The target is a SKI/SNO/DAC domain-containing protein from Bilateria.

Target sequence: MQAPIMHPSASSSNHVQLIEYRGAQVAAFNVEGRGALICLPQAFELFLKHFVGGLHTVYTKLKRLEIQPVVCNVEQVRILRGLGAIQPGVNRCKLIAPREFDILYADCTTSR

Starting minibinder sequence: NEKERLLKEAARIIKKNGGFYFVNMAWKYSDEQLKIVLEYLREKGNEKTARRIEALMKFRASQ

This is the structural model for those sequences.
């Protein structure tokens, strides 16, 4: 049996760290080949929720922007929930690069 | 003062949205602000929210 060659969640670190982003300290995980990725639900609540209606809109925008976030594994979700980084009702928890979130942010905040 | 504004905002968020949501929003607070909020929560007997704020503070200190 051969190990998967490209597996987004299989290469993730479960060591949570803090990074400085947009004036706040936010949770991040290292993902092999992607660097330190931030928690998309957390970043949405902290930086975007006043500009878009909800995470479903965020995921639709990411698809259009051709940005593919990394799915959190079960342990990462447990860690984020224990630290209060995500709200109790969040069922889809994904990780995104800060540069990718910047693209999303610009799309959400640019005049239309 | 800044301490009074912080605590009024914390009380409002906790009353409106609950302690769990407040902890999510508290990620924006500085370490000094978290100390102020933690003492307030303990004084009010809000043990569940206080433990969550303490966990966040311990996590930050470990970095």
């Amino acid at each position: 049996m051969q190990a998967p060659i490209m597996h987004p969640s299989a290469s993730s670190s479960n060591h949570v760290q803090l990074i400085e982003y947009r004036g706040a300290q936010v949770a991040a995980f290292n993902v092999e080949g992607r660097g330190a990725l931030i928690c998309l639900p957390q970043a949405f609540e902290l930086f975007l929720k006043h500009f878009v209606g909800g995470l479903h809109t965020v995921y639709t925008k990411l698809k259009r922007l051709e940005i593919q976030p990394v799915v959190c594994n079960v342990e990462q979700v447990r860690i984020l929930r224990g630290l209060g980084a995500i709200q109790p009702g969040v069922n889809r928890c994904k990780l995104i690069a800060p540069r990718e979130f910047d693209i999303l942010y610009a799309d959400c905040t640019t005049s239309r | 003062n800044e301490k009074e504004r912080l605590l009024k905002e914390a009380a409002r968020i906790i009353k409106k949205n609950g302690g769990f949501y407040f902890v999510n929003m508290a990620w924006k607070y500085s370490d000094e602000q978290l100390k102020i909020v933690l003492e307030y929560l303990r004084e009010k007997g809000n043990e569940k929210t206080a433990r969550r704020i303490e966990a966040l503070m311990k996590f930050r200190a470990s970095q």

All structures here are predicted, and every outcome is inferred from them rather than measured.

## Mutant Y21I

Y21I, in the binder's second helix, leaves the ranking essentially unchanged, and the starting sequence remains the working design. Tyr21 hydrogen-bonds to target Lys49 and packs against target Gln87, whereas isoleucine keeps only the packing. The hydrogen bond therefore appears dispensable, although contacts gained and lost elsewhere complicate the comparison.

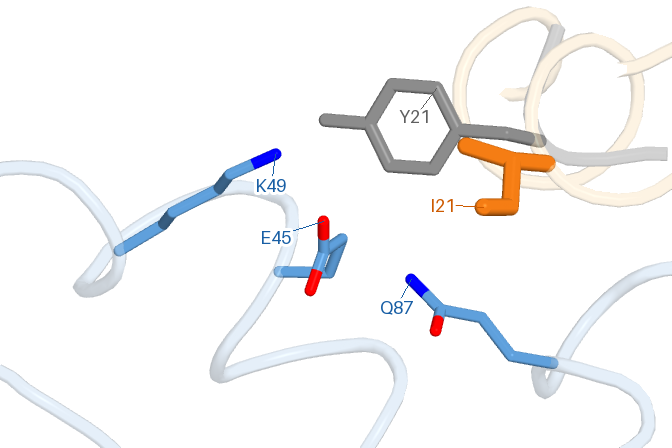
Y21I is shown with the old side chain in gray, the new one in orange, and target Glu45, Lys49 and Gln87 in blue. Only one of the repeated predictions is pictured each time, with dashes for its possible hydrogen bonds; the description keeps to bonds found in a majority of the models.

## Mutant R60P

R60P, in the fourth helix, ranks far worse. Arg60 lies against target Leu18 and hydrogen-bonds to target Gln25, but the mutant cannot be placed reliably. Proline lacks both arginine's reach and a backbone amide hydrogen, so it may distort the helix as well as forfeit these contacts.

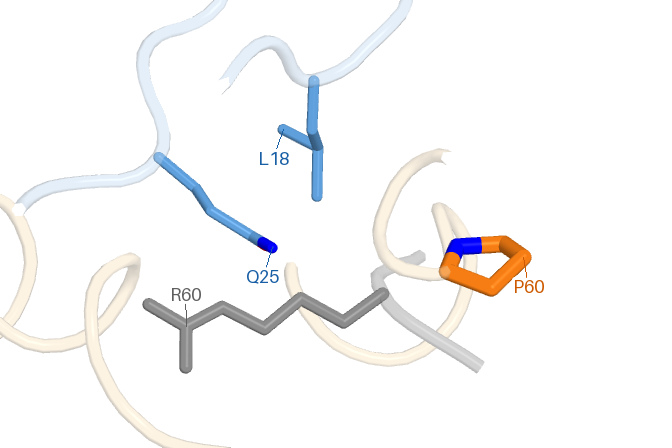
R60P is shown beside target Leu18 and Gln25.

## Mutant W27F

With W27F, in the second helix, the modelled interface improves, and the replacement is kept. Tryptophan covers a broad target patch and hydrogen-bonds to the backbone of Leu83 and Gly84. Phenylalanine gives up those bonds and contact with target Val26, Ala27 and Gln42, but still packs against Leu18, Gln25, Leu83, Gly84 and Ala85. Its own backbone now bonds to that of target Gln25, suggesting that the smaller ring lets the helix settle more favorably.

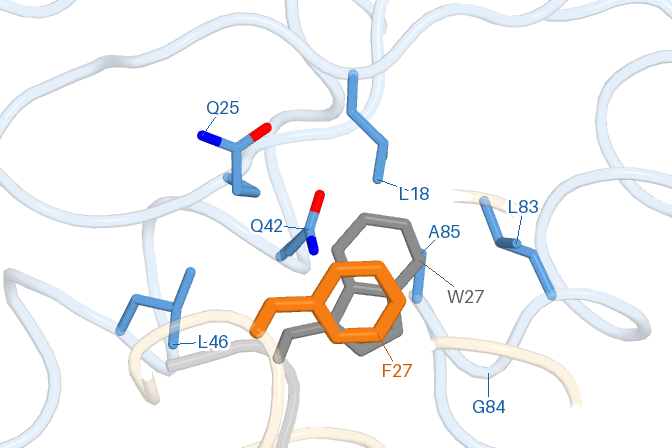
W27F is shown among target Leu18, Gln25, Gln42, Leu83, Gly84 and Ala85.

## Mutant F27Y

F27Y ranks far below the working design. The packing of Phe27 between target Leu18 and Leu83 gives way to an uncertain placement of the binder. Tyrosine adds only a hydroxyl, which may find neither room nor a hydrogen-bonding partner here.

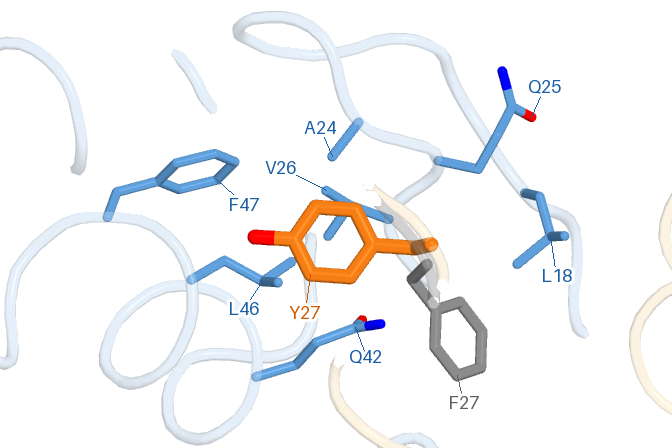
F27Y is laid onto the earlier design's pose, near target Leu18, Gln25, Gln42, Leu46 and Phe47.

## Mutant F27R

After F27R, the modelled interface deteriorates sharply, and no dependable complex emerges. A flexible, charged side chain replaces the ring that lay against target Leu18, Leu83 and Ala85, and burying its charge among these nonpolar groups is probably costly.

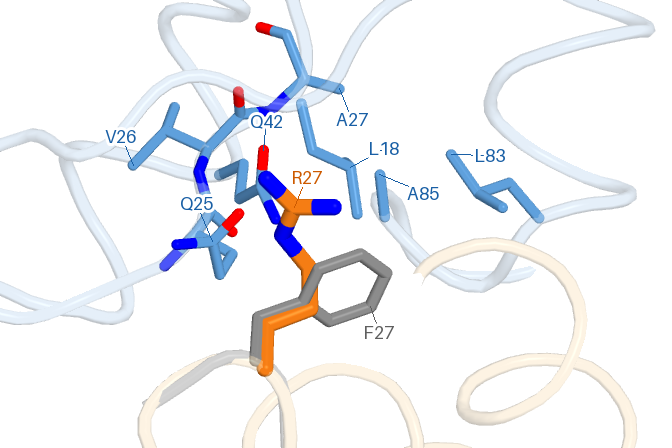
F27R is superimposed on the earlier design's pose, with target Leu18, Gln25, Gln42, Leu83 and Ala85.

## Mutant F59Y

F59Y, in the fourth helix, ranks much worse. Phe59 rests on a hydrophobic target patch formed by Val16, Leu18 and Leu83, while the mutant has no trustworthy binding mode. The added hydroxyl may have to shed water without gaining a polar partner.

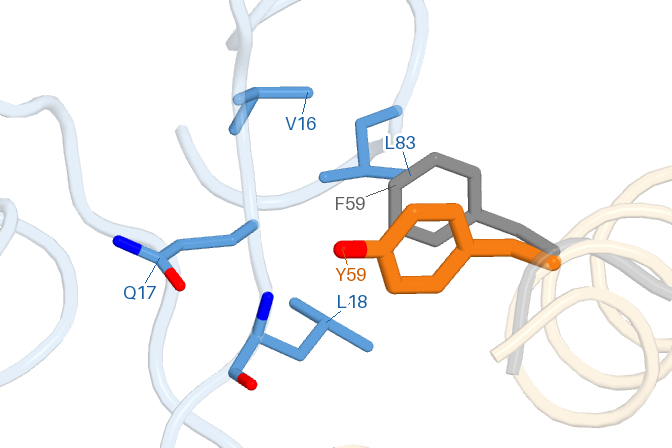
F59Y is laid onto the earlier design's pose, beside target Val16, Gln17, Leu18 and Leu83.

## Mutant Y21S

With Y21S, the modelled interface deteriorates greatly. In the working design, Tyr21 hydrogen-bonds to target Glu45 and Lys49 and packs against Gln87, which serine only grazes. Since isoleucine was tolerated earlier without those bonds, lost bulk is the likelier explanation.

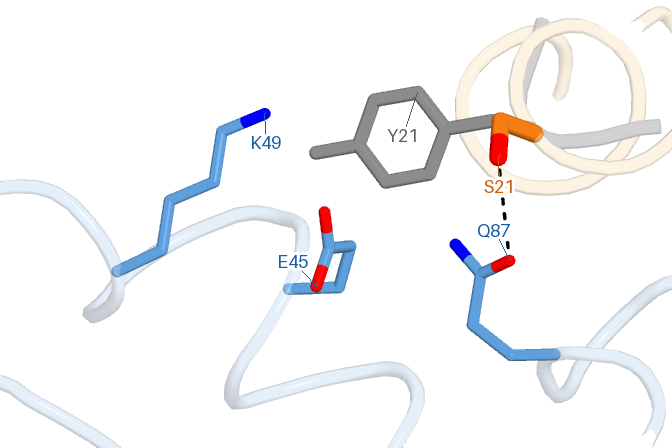
Y21S is shown with target Glu45, Lys49 and Gln87.

## Mutant N24T

N24T, in the second helix, ranks better and joins W27F in the working design. Asparagine hydrogen-bonds to the target backbone at Gly84 and Ala85, whereas threonine bonds to the Gly84 backbone and to Gln87. Elsewhere, binder Phe27 gains contact with target Gln42, and binder Arg52 loses its bond to the target backbone at Gly82. A compact side chain bearing a hydroxyl seems to fit this loop better than an amide.

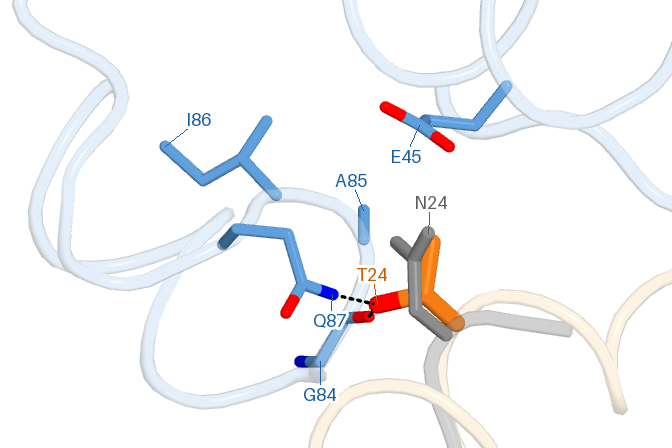
N24T is shown beside target Glu45 and the loop from Gly84 to Gln87.

## Mutant F27M

F27M ranks far worse. Phe27 spans the target surface from Leu18 and Gln25 to Gln42 and the Leu83–Ala85 segment, but with methionine the binder's position is unresolved. Hydrophobicity alone appears insufficient, perhaps because a flexible chain cannot reproduce a flat, rigid face.

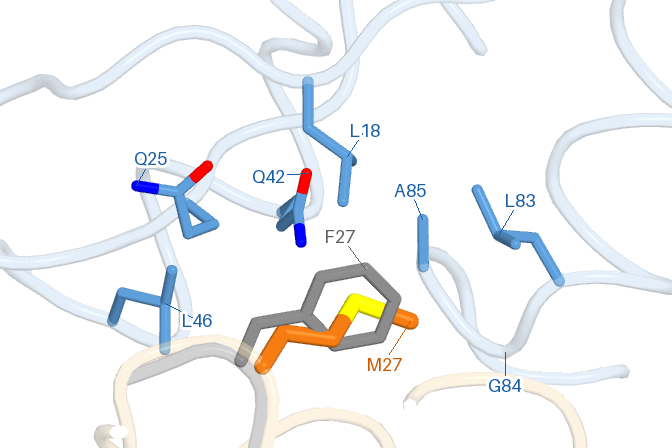
F27M is placed on the earlier design's pose, among target Leu18, Gln25, Gln42 and Leu83.

## Mutant F59I

With F59I, the modelled interface deteriorates markedly. Isoleucine retains contact with target Leu18 and Leu83 but no longer reaches Val16. New contacts with target Gly82 and Gly84 do not compensate. Together with F59Y, this suggests that the patch favors a side chain both large and wholly nonpolar.

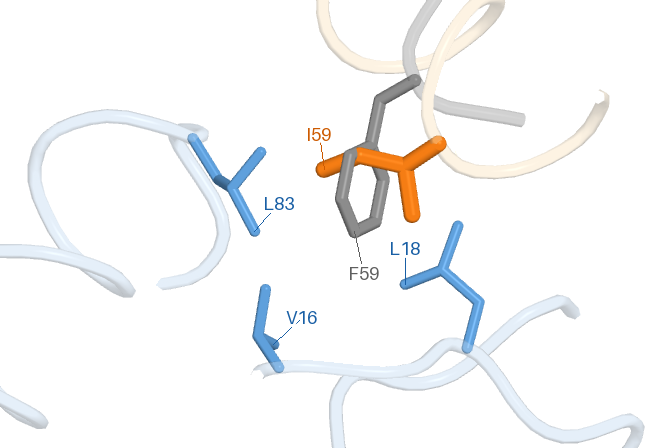
F59I is shown against target Val16, Leu18 and Leu83.

## Mutant F20P

F20P improves the modelled interface and is carried forward. Phe20 touches target Gln87 and Pro88, while proline keeps only Pro88. However, binder Thr24 gains a hydrogen bond from its backbone to target Gln42 and packing against Ala85, and binder Arg60 regains target Leu18. Position 20 lies early in the second helix, where proline is more easily accommodated, and removing the bulky ring may allow a closer fit nearby.

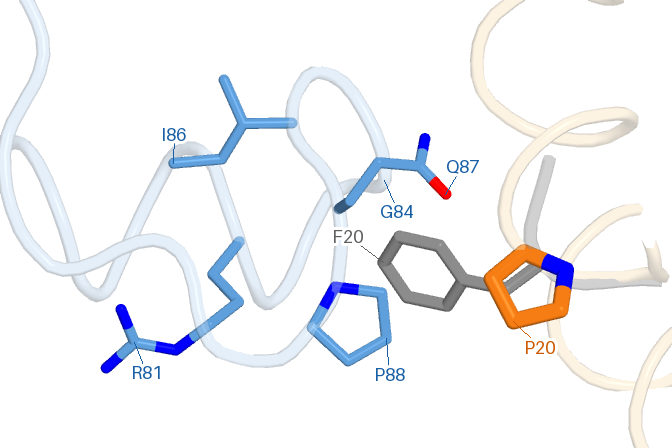
F20P is shown with target Arg81, Gly84, Ile86, Gln87 and Pro88.

## Mutant N17D

N17D, in the first helix, ranks worse. Asn17 only brushes target Lys49, and aspartate makes no persistent target contact despite a charge complementary to lysine. The bond between binder Thr24 and target Gln42 disappears, while binder Arg60 trades packing on target Leu18 for a bond to Gln25. The effect seems indirect, and the local contacts do not explain it.

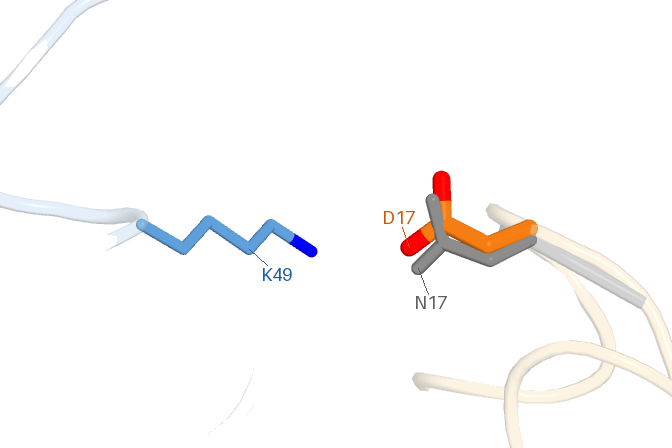
N17D is shown near target Lys49.

## Mutant Y21N

Following Y21N, the modelled interface deteriorates severely. Tyrosine engages target Glu45, Lys49 and Gln87, whereas asparagine makes only glancing contact with Leu46. Binder Thr24 also loses its bond to target Gln87, and binder Arg60 its packing on target Leu18 and Gln25. As with serine, a small polar residue seems unable to support the surrounding interface.

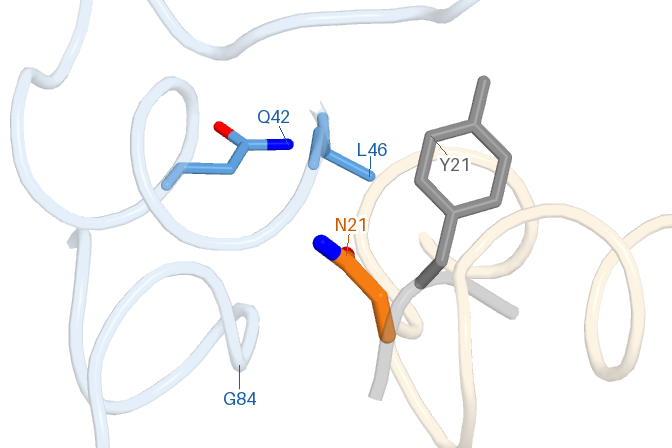
Y21N is shown with the old binder laid onto the new pose, near target Gln42, Leu46 and Gly84.

## Mutant V23I

V23I, in the second helix, ranks about level with the working design and is not adopted. Valine skims target Leu83 and Gly84, and the longer isoleucine packs against Gly84. Binder Arg52 gains a bond to the target backbone at Gly82 while binder Arg60 loses target Leu18, changes that may offset each other.

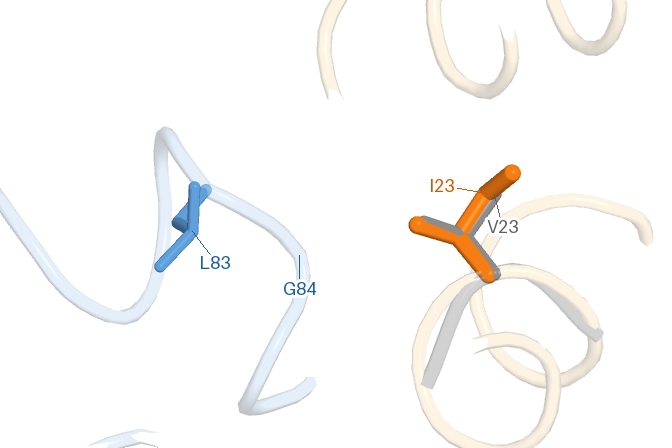
V23I is shown beside target Leu83 and Gly84.

## Mutant F27I

F27I ranks much worse. Of the target contacts made by phenylalanine, isoleucine preserves only Leu18, and the binder adopts a different pose. A short, branched side chain probably cannot fill the space that the ring occupies.

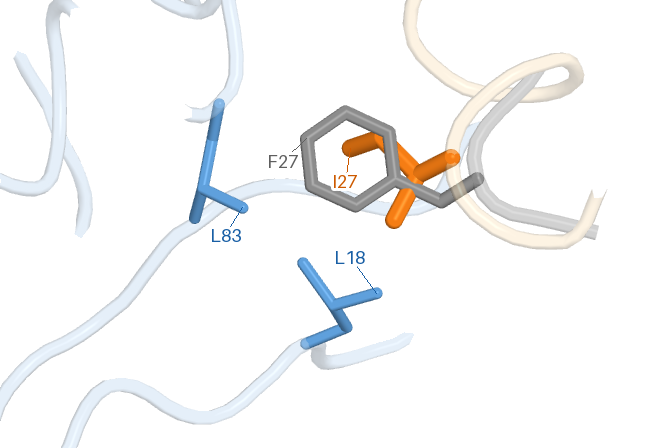
F27I is shown with the old binder laid onto the new pose, beside target Leu18 and Leu83.

## Mutant K28E

With K28E, in the second helix, the modelled interface deteriorates drastically. Lys28 leans on target Leu46, but the mutant yields no credible arrangement. Glutamate offers less hydrocarbon for packing and may be repelled by nearby target Glu45, although neither explanation is established.

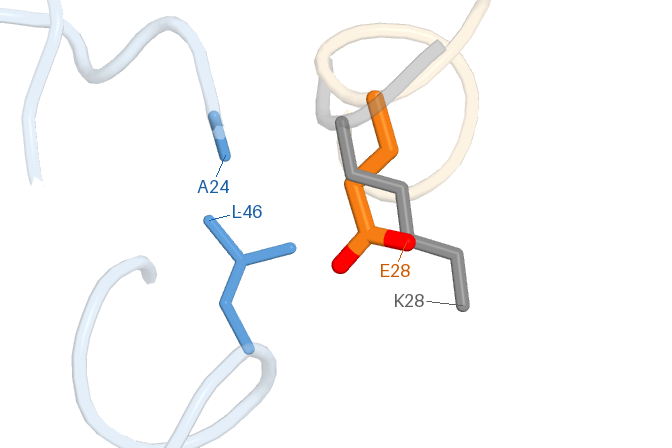
K28E is laid onto the earlier design's pose, near target Ala24 and Leu46.

## The resulting design and the target's preferences

The best design is F20P+N24T+W27F, which ranks far better than the start and has a confidently predicted interface.

Final sequence: NEKERLLKEAARIIKKNGGPYFVTMAFKYSDEQLKIVLEYLREKGNEKTARRIEALMKFRASQ

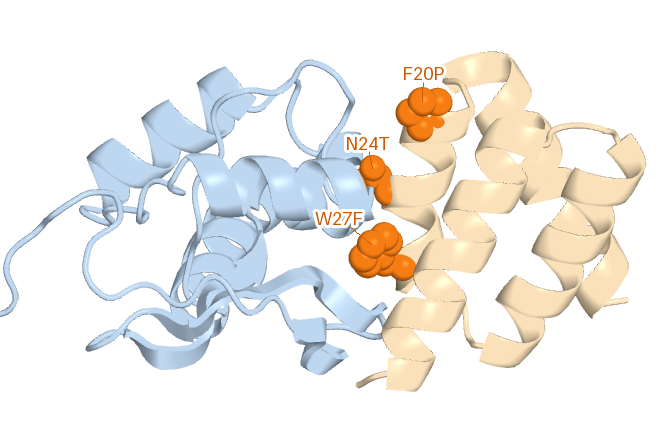
The final complex is shown with the target in pale blue, the binder in pale orange, and side chains that differ from the start as orange spheres.

The predictions favor a binder anchored by phenylalanines at positions 27 and 59, which share target Leu18 and Leu83. Position 27 appears to need an aromatic ring without a hydroxyl: tryptophan serves less well, and tyrosine, arginine, methionine and isoleucine are strongly disfavored. At position 59, phenylalanine also reaches target Val16, and neither tyrosine nor isoleucine substitutes for it.

Along the target loop from Gly84 to Pro88, the models prefer compact binder residues, with proline at position 20 and a hydrogen-bonding threonine at 24. Position 21 calls for enough bulk to pack against target Gln87. Tyrosine provides it, as does isoleucine in the starting background, whereas serine and asparagine do not.

Around this core, binder Met25 and Lys28 cover target Leu46, binder Arg52 bonds to the backbone of target Arg81, and position 23 accepts valine or isoleucine. The predictions argue against the acidic replacements tried at binder positions 17 and 28, and against proline at position 60, where arginine lies along target Leu18 and Gln25.